# Binder design against a DUF1318 domain-containing protein from Gammaproteobacteria

Target sequence: MSTRSLGFALLFGLLALMGGRETLAADLSLSSAKTQGLVGEQYDGYLGRVAGGADVQRLIANVNAKRRAQYQRIAQANNISLAAVEARAGQKTIEKTAPGHLIKLQGQGWRKK

Starting binder sequence: DADAEAIFDLLLRLNRPANRFLDRLERRARRSGGGPRRVKRLVKRITRRMVDMSLDVLMEFMFDEQ

Co-folded model of the target and the binder:
């Protein structure tokens, strides 16, 4: 049919490649999950699941394991408890959370910042 | 980001001797009397700032790239 259809397909293919870079870096990205309202930052310094299935749970598990390991290193280097680092990290991550993303304060449910 | 991770690792390596020094200062101040509360508050403030700095660096490379 039309040679214009081939040009459209090449343009869409190029745009898909550019837009697809983020999906090639990992499974579900943290940025995307926060924007979609699937995860949020908690007062204890860890991500929590707001919605979604196995992909969201896998993202959370991977990120939280890495965070905990680094929080432990900070706690050990500064001779303070892991819980103290986690609490301070929670304050910072919630403070840094963009407006419209979900957060969970101590003793409360999910809310938009 | 390998460079940001290296900076974080360096900060933690520097934090250990700094904390040992602060611990020595705090113990000396306890023995002297009079000054221990002010020194204790200063040591706690410095430790908190080191923790904050380490968390800020961690969040720059670990949270932005995830």
């Amino acid at each position: 049919m039309s040679t214009r259809s081939l040009g459209f397909a090449l343009l869409f293919g190029l745009l898909a490649l550019m837009g697809g870079r983020e999906t090639l870096a990992a499974d579900l990205s943290l940025s995307s999950a926060k924007t979609q309202g699937l995860v949020g930052e908690q007062y204890d310094g860890y991500l929590g699941r707001v919605a979604g299935g196995a992909d969201v749970q896998r993202l959370i598990a991977n990120v939280n394991a890495k965070r905990r390991a680094q929080y432990q290193r900070i706690a050990q280097a500064n001779n303070i408890s892991l819980a103290a680092v986690e609490a301070r990290a929670g304050q910072k991550t919630i403070e840094k959370t963009a407006p419209g993303h979900l957060i969970k304060l101590q003793g409360q449910g999910w809310r938009k910042k | 980001d390998a460079d940001a991770e290296a900076i974080f690792d360096l900060l933690l390596r520097l934090n250990r001797p700094a904390n040992r020094f602060l611990d020595r200062l705090e113990r000396r101040a306890r023995r002297s009397g009079g000054g221990p509360r002010r020194v204790k508050r200063l040591v706690k403030r410095i430790t908190r700032r080191m923790v904050d700095m380490s968390l800020d660096v961690l969040m720059e490379f670990m949270f932005d790239e995830q």

All structures and binding outcomes here were predicted computationally, not measured.

## Step 1: aspartate 23 to glutamate

The binder's Asp23, in helix 1, hydrogen-bonded to target Asn79. Next to the parent (the best design so far, here the starting binder), the glutamate variant was predicted to bind equally well. Glu23 made no lasting contact, suggesting that the bond was dispensable. The parent stayed.

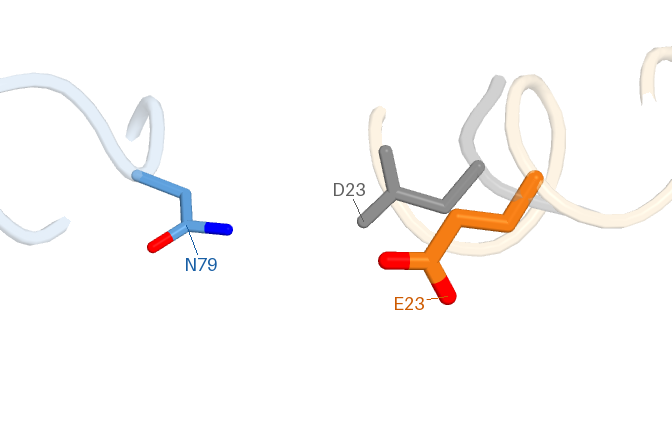
Aspartate 23 to glutamate beside target Asn79, with the old side chain gray, the new one orange and target residues blue. The close-ups each come from a single predicted structure, whose polar contacts are dashed; the description keeps to bonds found in a majority of the models.

## Step 2: aspartate 56 to glutamate, leucine 58 to glutamate

In binder helix 2, Asp56 formed a salt bridge with target Lys92, and Leu58 lay against target Gln70 and Tyr71. Introducing both glutamates decreased predicted affinity, and they were dropped. Glu56 kept the bridge, but Glu58 lost Tyr71. Placing a charge where leucine had covered an aromatic ring was the likelier cost, though neither mutation was tested alone.

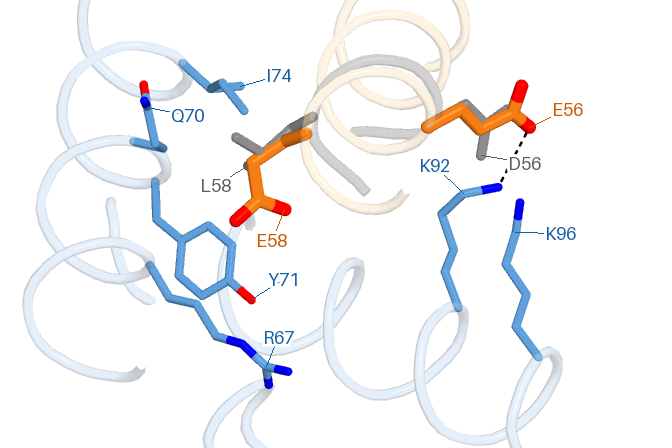
Aspartate 56 and leucine 58 to glutamate, with target Gln70, Tyr71 and Lys92.

## Step 3: methionine 59 to isoleucine, methionine 62 to glutamate

In helix 2, the binder's Met59 touched target Ala89, Lys92, Thr93 and Lys96, while its Met62 touched target Lys66 and Gln70. Computationally, the double mutant bound comparably to the parent, which was retained. Ile59 preserved all four contacts, and Glu62 exchanged its packing for a salt bridge to target Arg67, apparently an even trade.

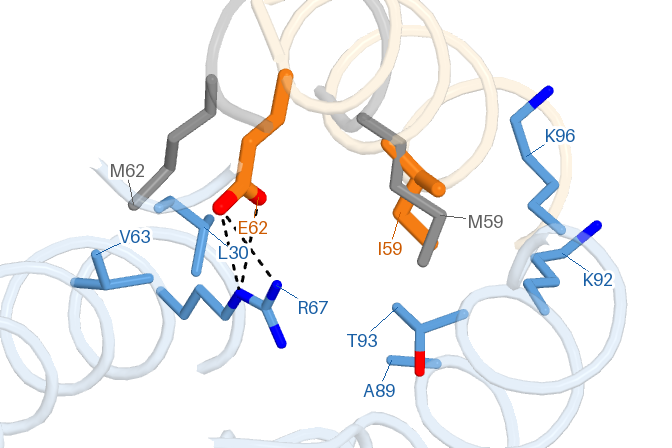
Methionine 59 to isoleucine and methionine 62 to glutamate, with target Arg67, Ala89, Lys92, Thr93 and Lys96.

## Step 4: aspartate 52 to serine, phenylalanine 63 to alanine

The binder's Asp52, in helix 2, touched target Arg88 and Lys92, forming a salt bridge with the arginine. Its Phe63, in the tail after that helix, rested on target Arg67 and Thr93. The variant was predicted to bind as well as the parent and was not kept. Ser52 hydrogen-bonded to Lys92, perhaps offsetting the lost bridge, while Ala63 lost contact.

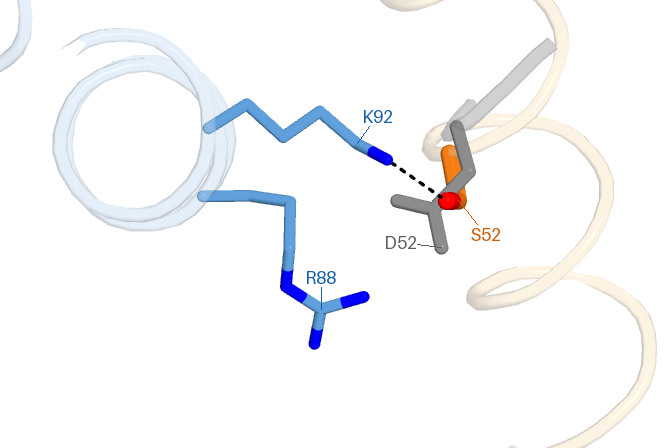
Aspartate 52 to serine, with target Arg88 and Lys92.

## Step 5: phenylalanine 63 to glutamate

This mutation put a charge in place of the binder ring that lay on target Arg67 and Thr93. It left predicted affinity unchanged, and the parent stayed. Glu63 found no stable partner. As with alanine, the ring seemed expendable, possibly because the tail was mobile.

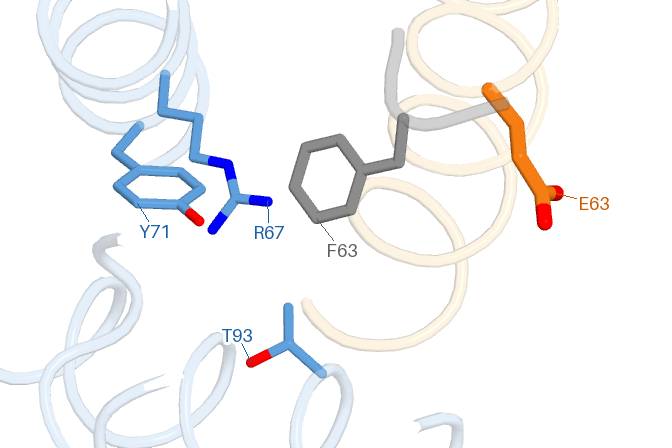
Phenylalanine 63 to glutamate, with target Arg67, Tyr71 and Thr93.

## Step 6: aspartate 9 to glutamate

The binder's Asp9, in helix 1, formed a salt bridge with target Arg73. In the model, the glutamate variant bound more favorably and became the parent. The bridge persisted, and another appeared between binder Glu65 and target Lys34. Glutamate's longer reach and greater helix propensity may have let it pair with the arginine under less strain.

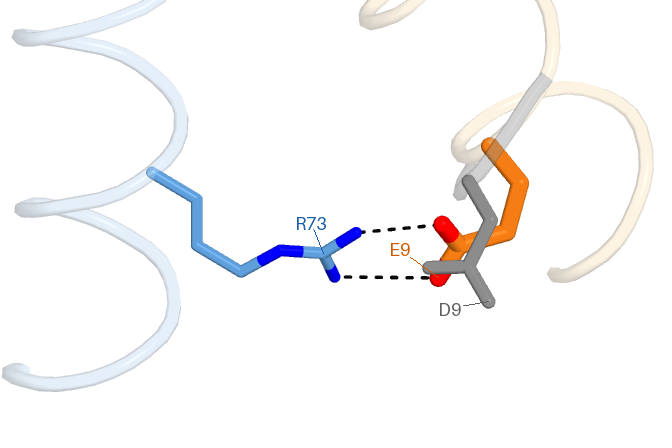
Aspartate 9 to glutamate, with target Arg73.

## Step 7: leucine 55 to phenylalanine

The binder's Leu55, in helix 2, sat among target Tyr71, Ile74, Arg88, Ala89 and Lys92. Next to the parent, the phenylalanine variant was predicted to bind worse and was discarded. The ring additionally reached target Val85, but binder Leu58 lost target Tyr71 and binder Met59 lost target Ala89. The extra bulk probably pushed these neighbors away.

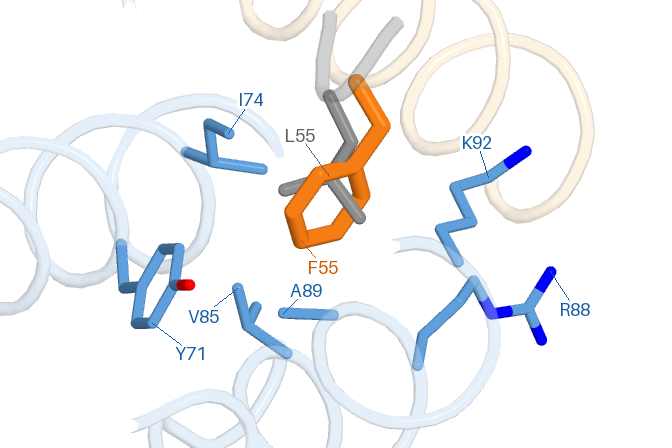
Leucine 55 to phenylalanine, with target Tyr71, Ile74, Val85, Arg88, Ala89 and Lys92.

## Step 8: methionine 59 to isoleucine

This mutation, now made alone, replaced the binder methionine lying against target Ala89, Lys92, Thr93 and Lys96. Expected affinity did not change, so methionine stayed. Isoleucine reached the same residues, suggesting that either hydrophobic side chain suited this patch. Nearby, binder Glu60 gained a salt bridge to target Lys96, while binder Met62 lost its contacts.

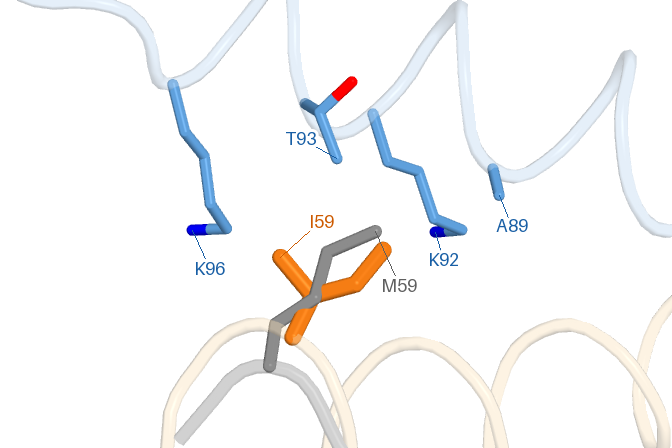
Methionine 59 to isoleucine, with target Ala89, Lys92, Thr93 and Lys96.

## Step 9: asparagine 15 to tyrosine

The binder's Asn15, in helix 1, fitted against target Ala77 and Asn78 and hydrogen-bonded to the latter. Computationally, the tyrosine variant bound far less favorably than the parent and was dropped. Tyr15 only grazed those residues. Its large ring probably could not fit where the compact amide had sat.

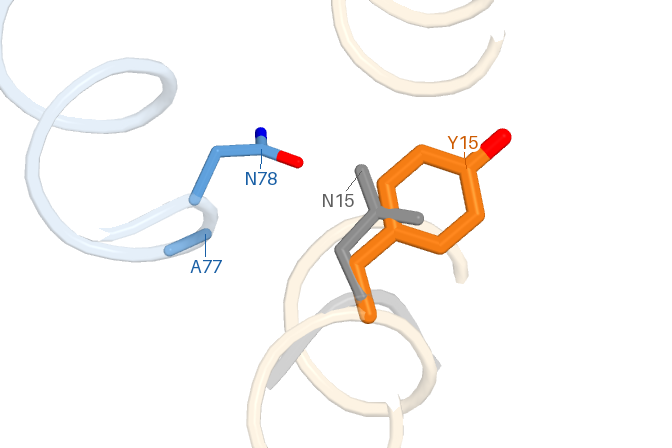
Asparagine 15 to tyrosine, with target Ala77 and Asn78.

## Step 10: aspartate 52 to glycine, serine 54 to valine

In binder helix 2, Asp52 touched target Lys92 and bridged to target Arg88, while Ser54 lay against target Ile74. The variant was predicted to bind far worse than the parent, which stayed. Gly52 almost lost contact, whereas Val54 still met Ile74. Since serine had been tolerated at 52, the lost charge alone was an unlikely explanation. Glycine may have loosened the helix or valine crowded the interface, but the two were not tested separately.

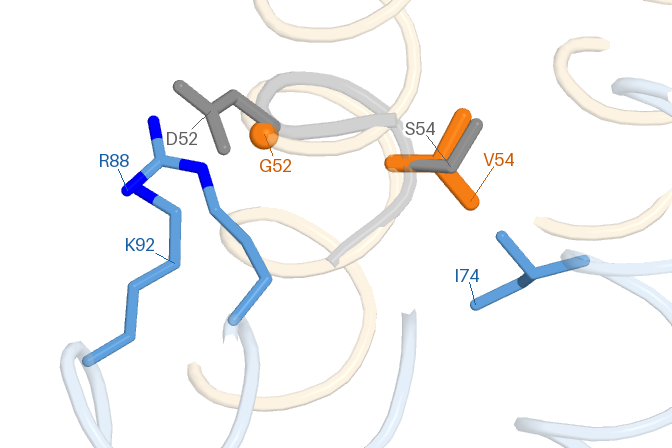
Aspartate 52 to glycine and serine 54 to valine, with target Ile74, Arg88 and Lys92.

## Step 11: leucine 55 to tryptophan, phenylalanine 63 to glutamate

The binder's Leu55 nestled among target Tyr71, Ile74, Arg88, Ala89 and Lys92, and its Phe63 touched target Arg67, Tyr71 and Thr93. Introducing both mutations sharply decreased predicted affinity, and neither was kept. Trp55 left Ile74 and Arg88 for target Thr93 and Lys96, binder Met59 lost most of its contacts, and Glu63 held none. Because Glu63 alone had been neutral on the earlier parent, the oversized tryptophan was the likely cause.

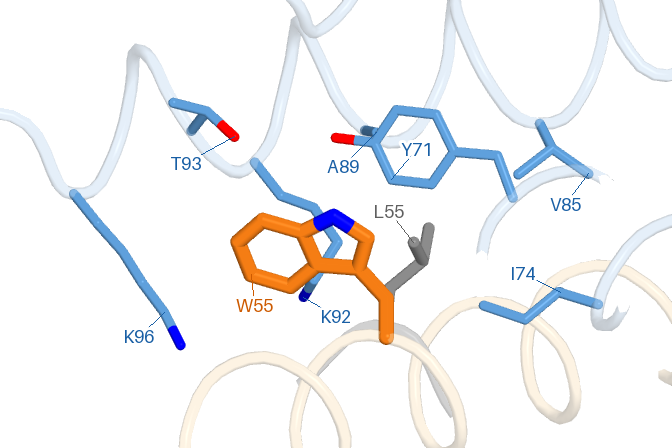
Leucine 55 to tryptophan, with target Tyr71, Ile74, Ala89, Lys92, Thr93 and Lys96.

## Step 12: glutamate 9 to alanine

The binder's Glu9 formed a salt bridge with target Arg73. In the model, the alanine variant bound less favorably, so glutamate stayed. Ala9 scarcely reached the arginine. As alanine also suits helices, the loss suggested that glutamate's charge and reach mattered.

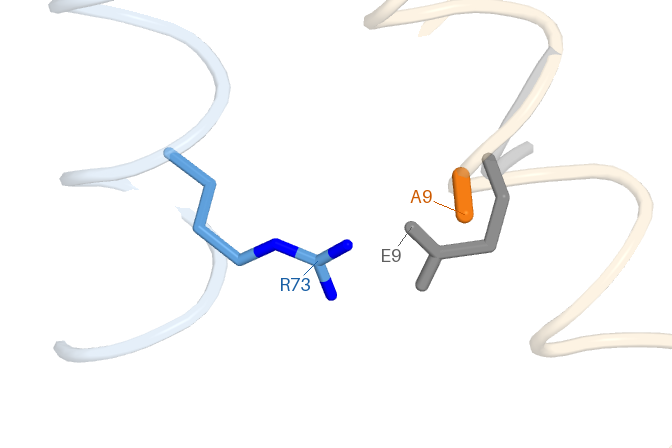
Glutamate 9 to alanine, with target Arg73.

## Step 13: aspartate 64 to glutamate

In the binder's tail, Asp64 touched target Leu30 and hydrogen-bonded to the backbone of target Ser31. The glutamate variant was predicted to bind as well as the parent and was not adopted. Glu64 lost both contacts, while binder Gln66 took over at Leu30, suggesting that the tail rearranged at little cost.

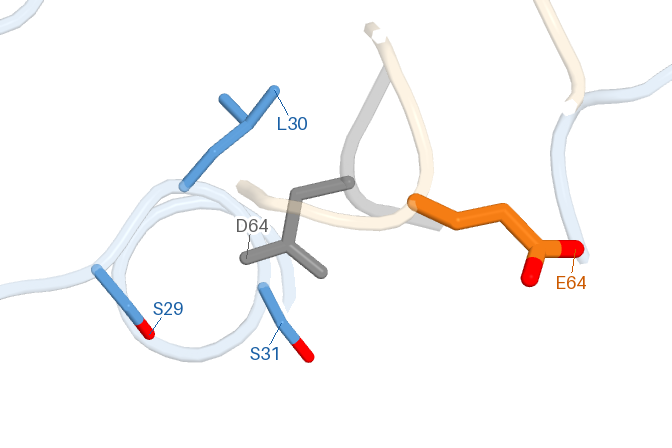
Aspartate 64 to glutamate, with target Ser29, Leu30 and Ser31.

## Step 14: glutamate 9 to glutamine, leucine 12 to methionine

In binder helix 1, Glu9 paired with target Arg73, and Leu12 lay against target Arg73 and Ile74. Introducing the two mutations lowered predicted affinity, and both were dropped. Gln9 offered the arginine only a neutral hydrogen bond, and Met12 touched only Ile74. Both loosened the hold on Arg73, so either could have contributed.

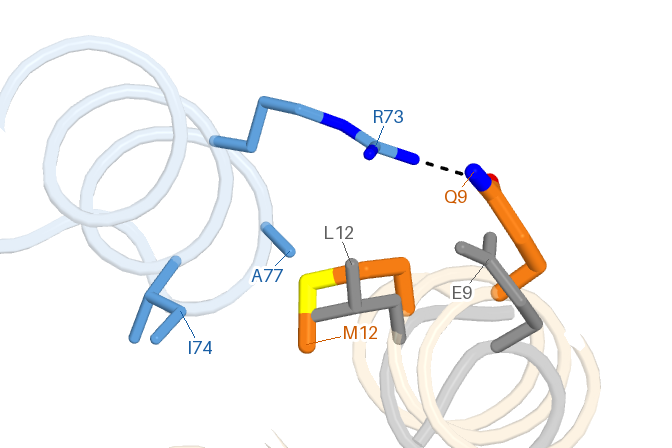
Glutamate 9 to glutamine and leucine 12 to methionine, with target Arg73, Ile74 and Ala77.

## Step 15: proline 17 to isoleucine, asparagine 19 to glutamine

In binder helix 1, Pro17 had no regular target partner, while Asn19 hydrogen-bonded to target Asn78 and the backbone of target Ala77. Computationally, the double mutant bound more favorably and became the parent.

Ile17 also stayed off the target, and Gln19 kept only the Asn78 interaction. Elsewhere, binder Glu5 and Phe8 engaged target Arg73 and binder Thr47 reached Asn78, while binder Asn15 lost its hydrogen bond. Proline disrupts helical hydrogen bonding, so its removal may have helped the helix settle, but neither mutation could be credited alone.

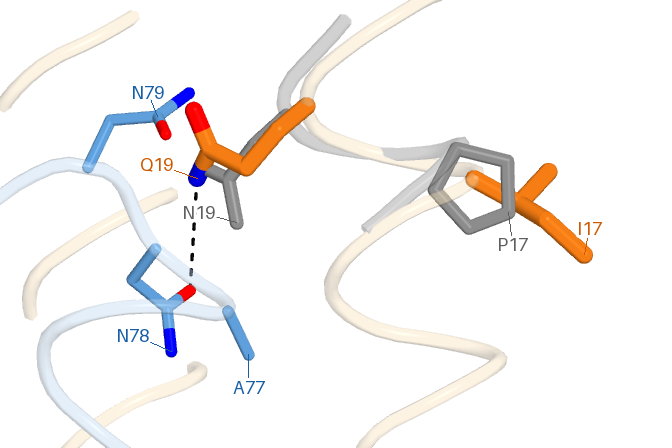
Proline 17 to isoleucine and asparagine 19 to glutamine, with target Ala77, Asn78 and Asn79.

## Step 16: glutamate 5 to arginine, leucine 11 to asparagine

In binder helix 1, Glu5 formed a salt bridge with target Arg73, and Leu11 had no consistent target contact. The variant was predicted to bind as well as the parent, which was retained. Neither new residue engaged the target, so the Glu5 bridge appeared optional.

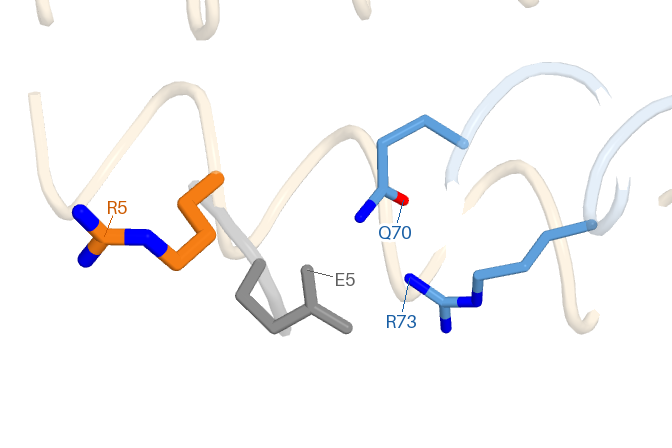
Glutamate 5 to arginine, with target Gln70 and Arg73.

## Step 17: glutamate 65 to valine

The binder's Glu65, in the tail, now only brushed target Leu30 and Lys34. Introducing valine left expected affinity unchanged, and it was not kept. Val65 touched target Thr93 and Lys96 and made a backbone hydrogen bond to Lys34. New tail contacts again seemed to add little, perhaps because they were transient.

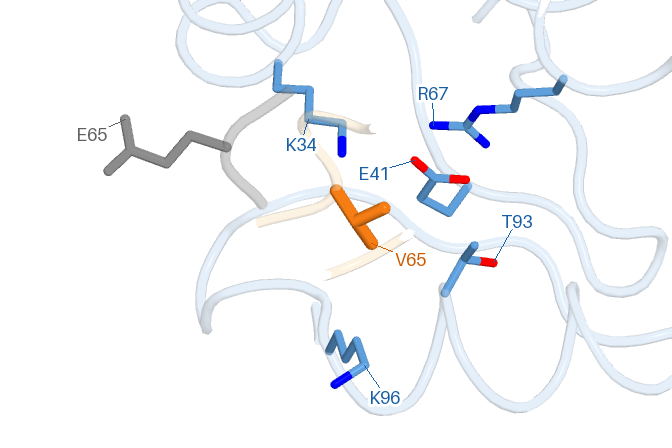
Glutamate 65 to valine, with the old binder laid onto the new pose, near target Lys34, Thr93 and Lys96.

## Step 18: threonine 47 to aspartate

The binder's Thr47, in helix 2, rested against target Asn78. In the model, the aspartate variant bound less favorably than the parent and was discarded. Asp47 lost that contact, binder Gln19 lost its hydrogen bond to Asn78, and binder Val51 left target Ile74. A charge probably suited this closely packed, neutral patch poorly.

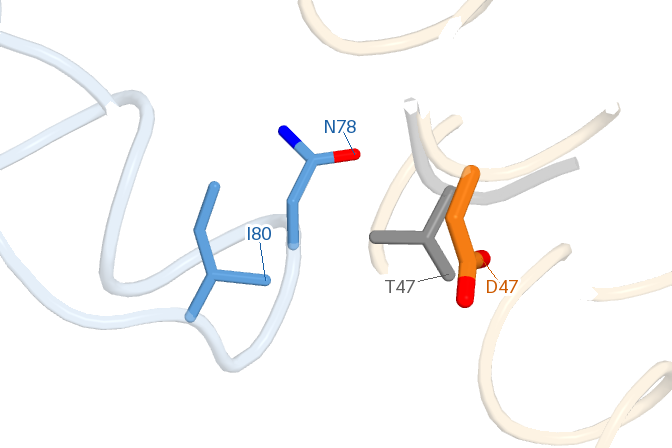
Threonine 47 to aspartate, with target Asn78 and Ile80.

## Step 19: aspartate 3 to glutamate, methionine 62 to glutamate

The binder's Asp3, in helix 1, lay clear of the target, and its Met62 only grazed target Gln70. The variant was predicted to bind as well as the parent, which stayed. Glu3 remained unengaged. Glu62 again bridged to target Arg67 while binder Phe63 lost that residue, so one contact may simply have replaced another.

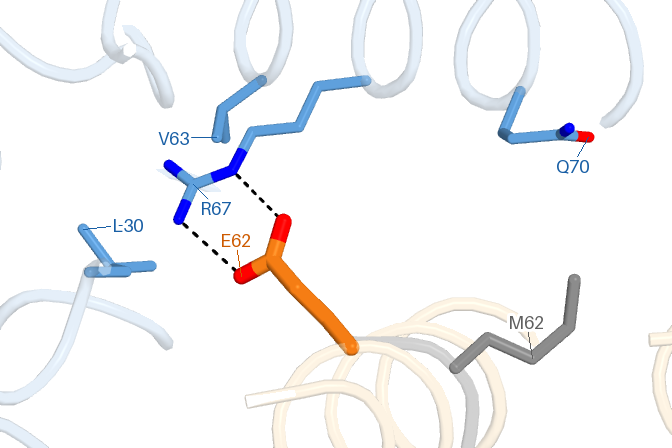
Methionine 62 to glutamate, with target Leu30, Val63, Arg67 and Gln70.

## The resulting design

The best design came from step 15 and carried aspartate 9 to glutamate, proline 17 to isoleucine and asparagine 19 to glutamine. It was predicted to bind far better than the starting binder, with a confidently modelled interface.

Final binder sequence: DADAEAIFELLLRLNRIAQRFLDRLERRARRSGGGPRRVKRLVKRITRRMVDMSLDVLMEFMFDEQ

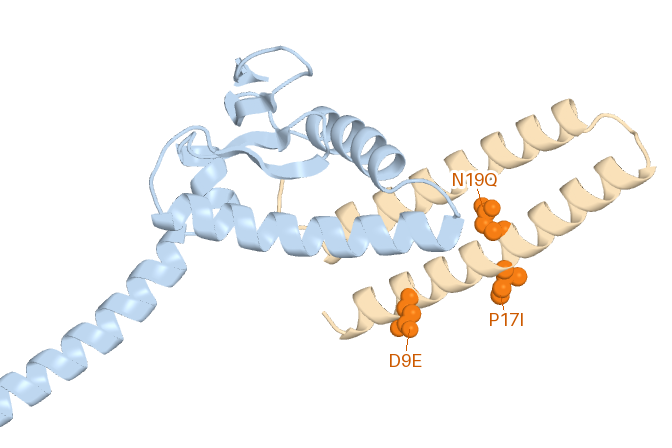
The final complex, with the target pale blue, the binder pale orange and side chains that differ from the start as orange spheres.

## What this target wants from a binder

The predictions favored hydrophobic coverage of target Tyr71, Ile74 and Ala89, supplied by binder Phe8, Leu12, Val51, Leu55, Leu58 and Met59. Position 55 did better with leucine than with aromatic rings, while 59 accepted methionine or isoleucine. Around target Asn78, the models favored modest, neutral polar side chains: binder Asn15, Gln19 and Thr47. Gln19 was favored together with a proline-free position 17.

Acidic binder residues complemented the basic rim, with Asp52 facing target Arg88 and Asp56 facing target Lys92, although serine was tolerated at 52. Near target Arg73, glutamate was the preferred residue at binder position 9, even though the bridge in the final model came from the replaceable Glu5.

The predictions argued against bulky rings at binder positions 15 and 55 and a negative charge at 47. Less certainly, since they came in pairs, they disfavored glutamate at 58, methionine at 12, and glycine at 52 with valine at 54. Mutations at 23 and across 62 to 65 could gain or lose contacts with little effect on predicted binding.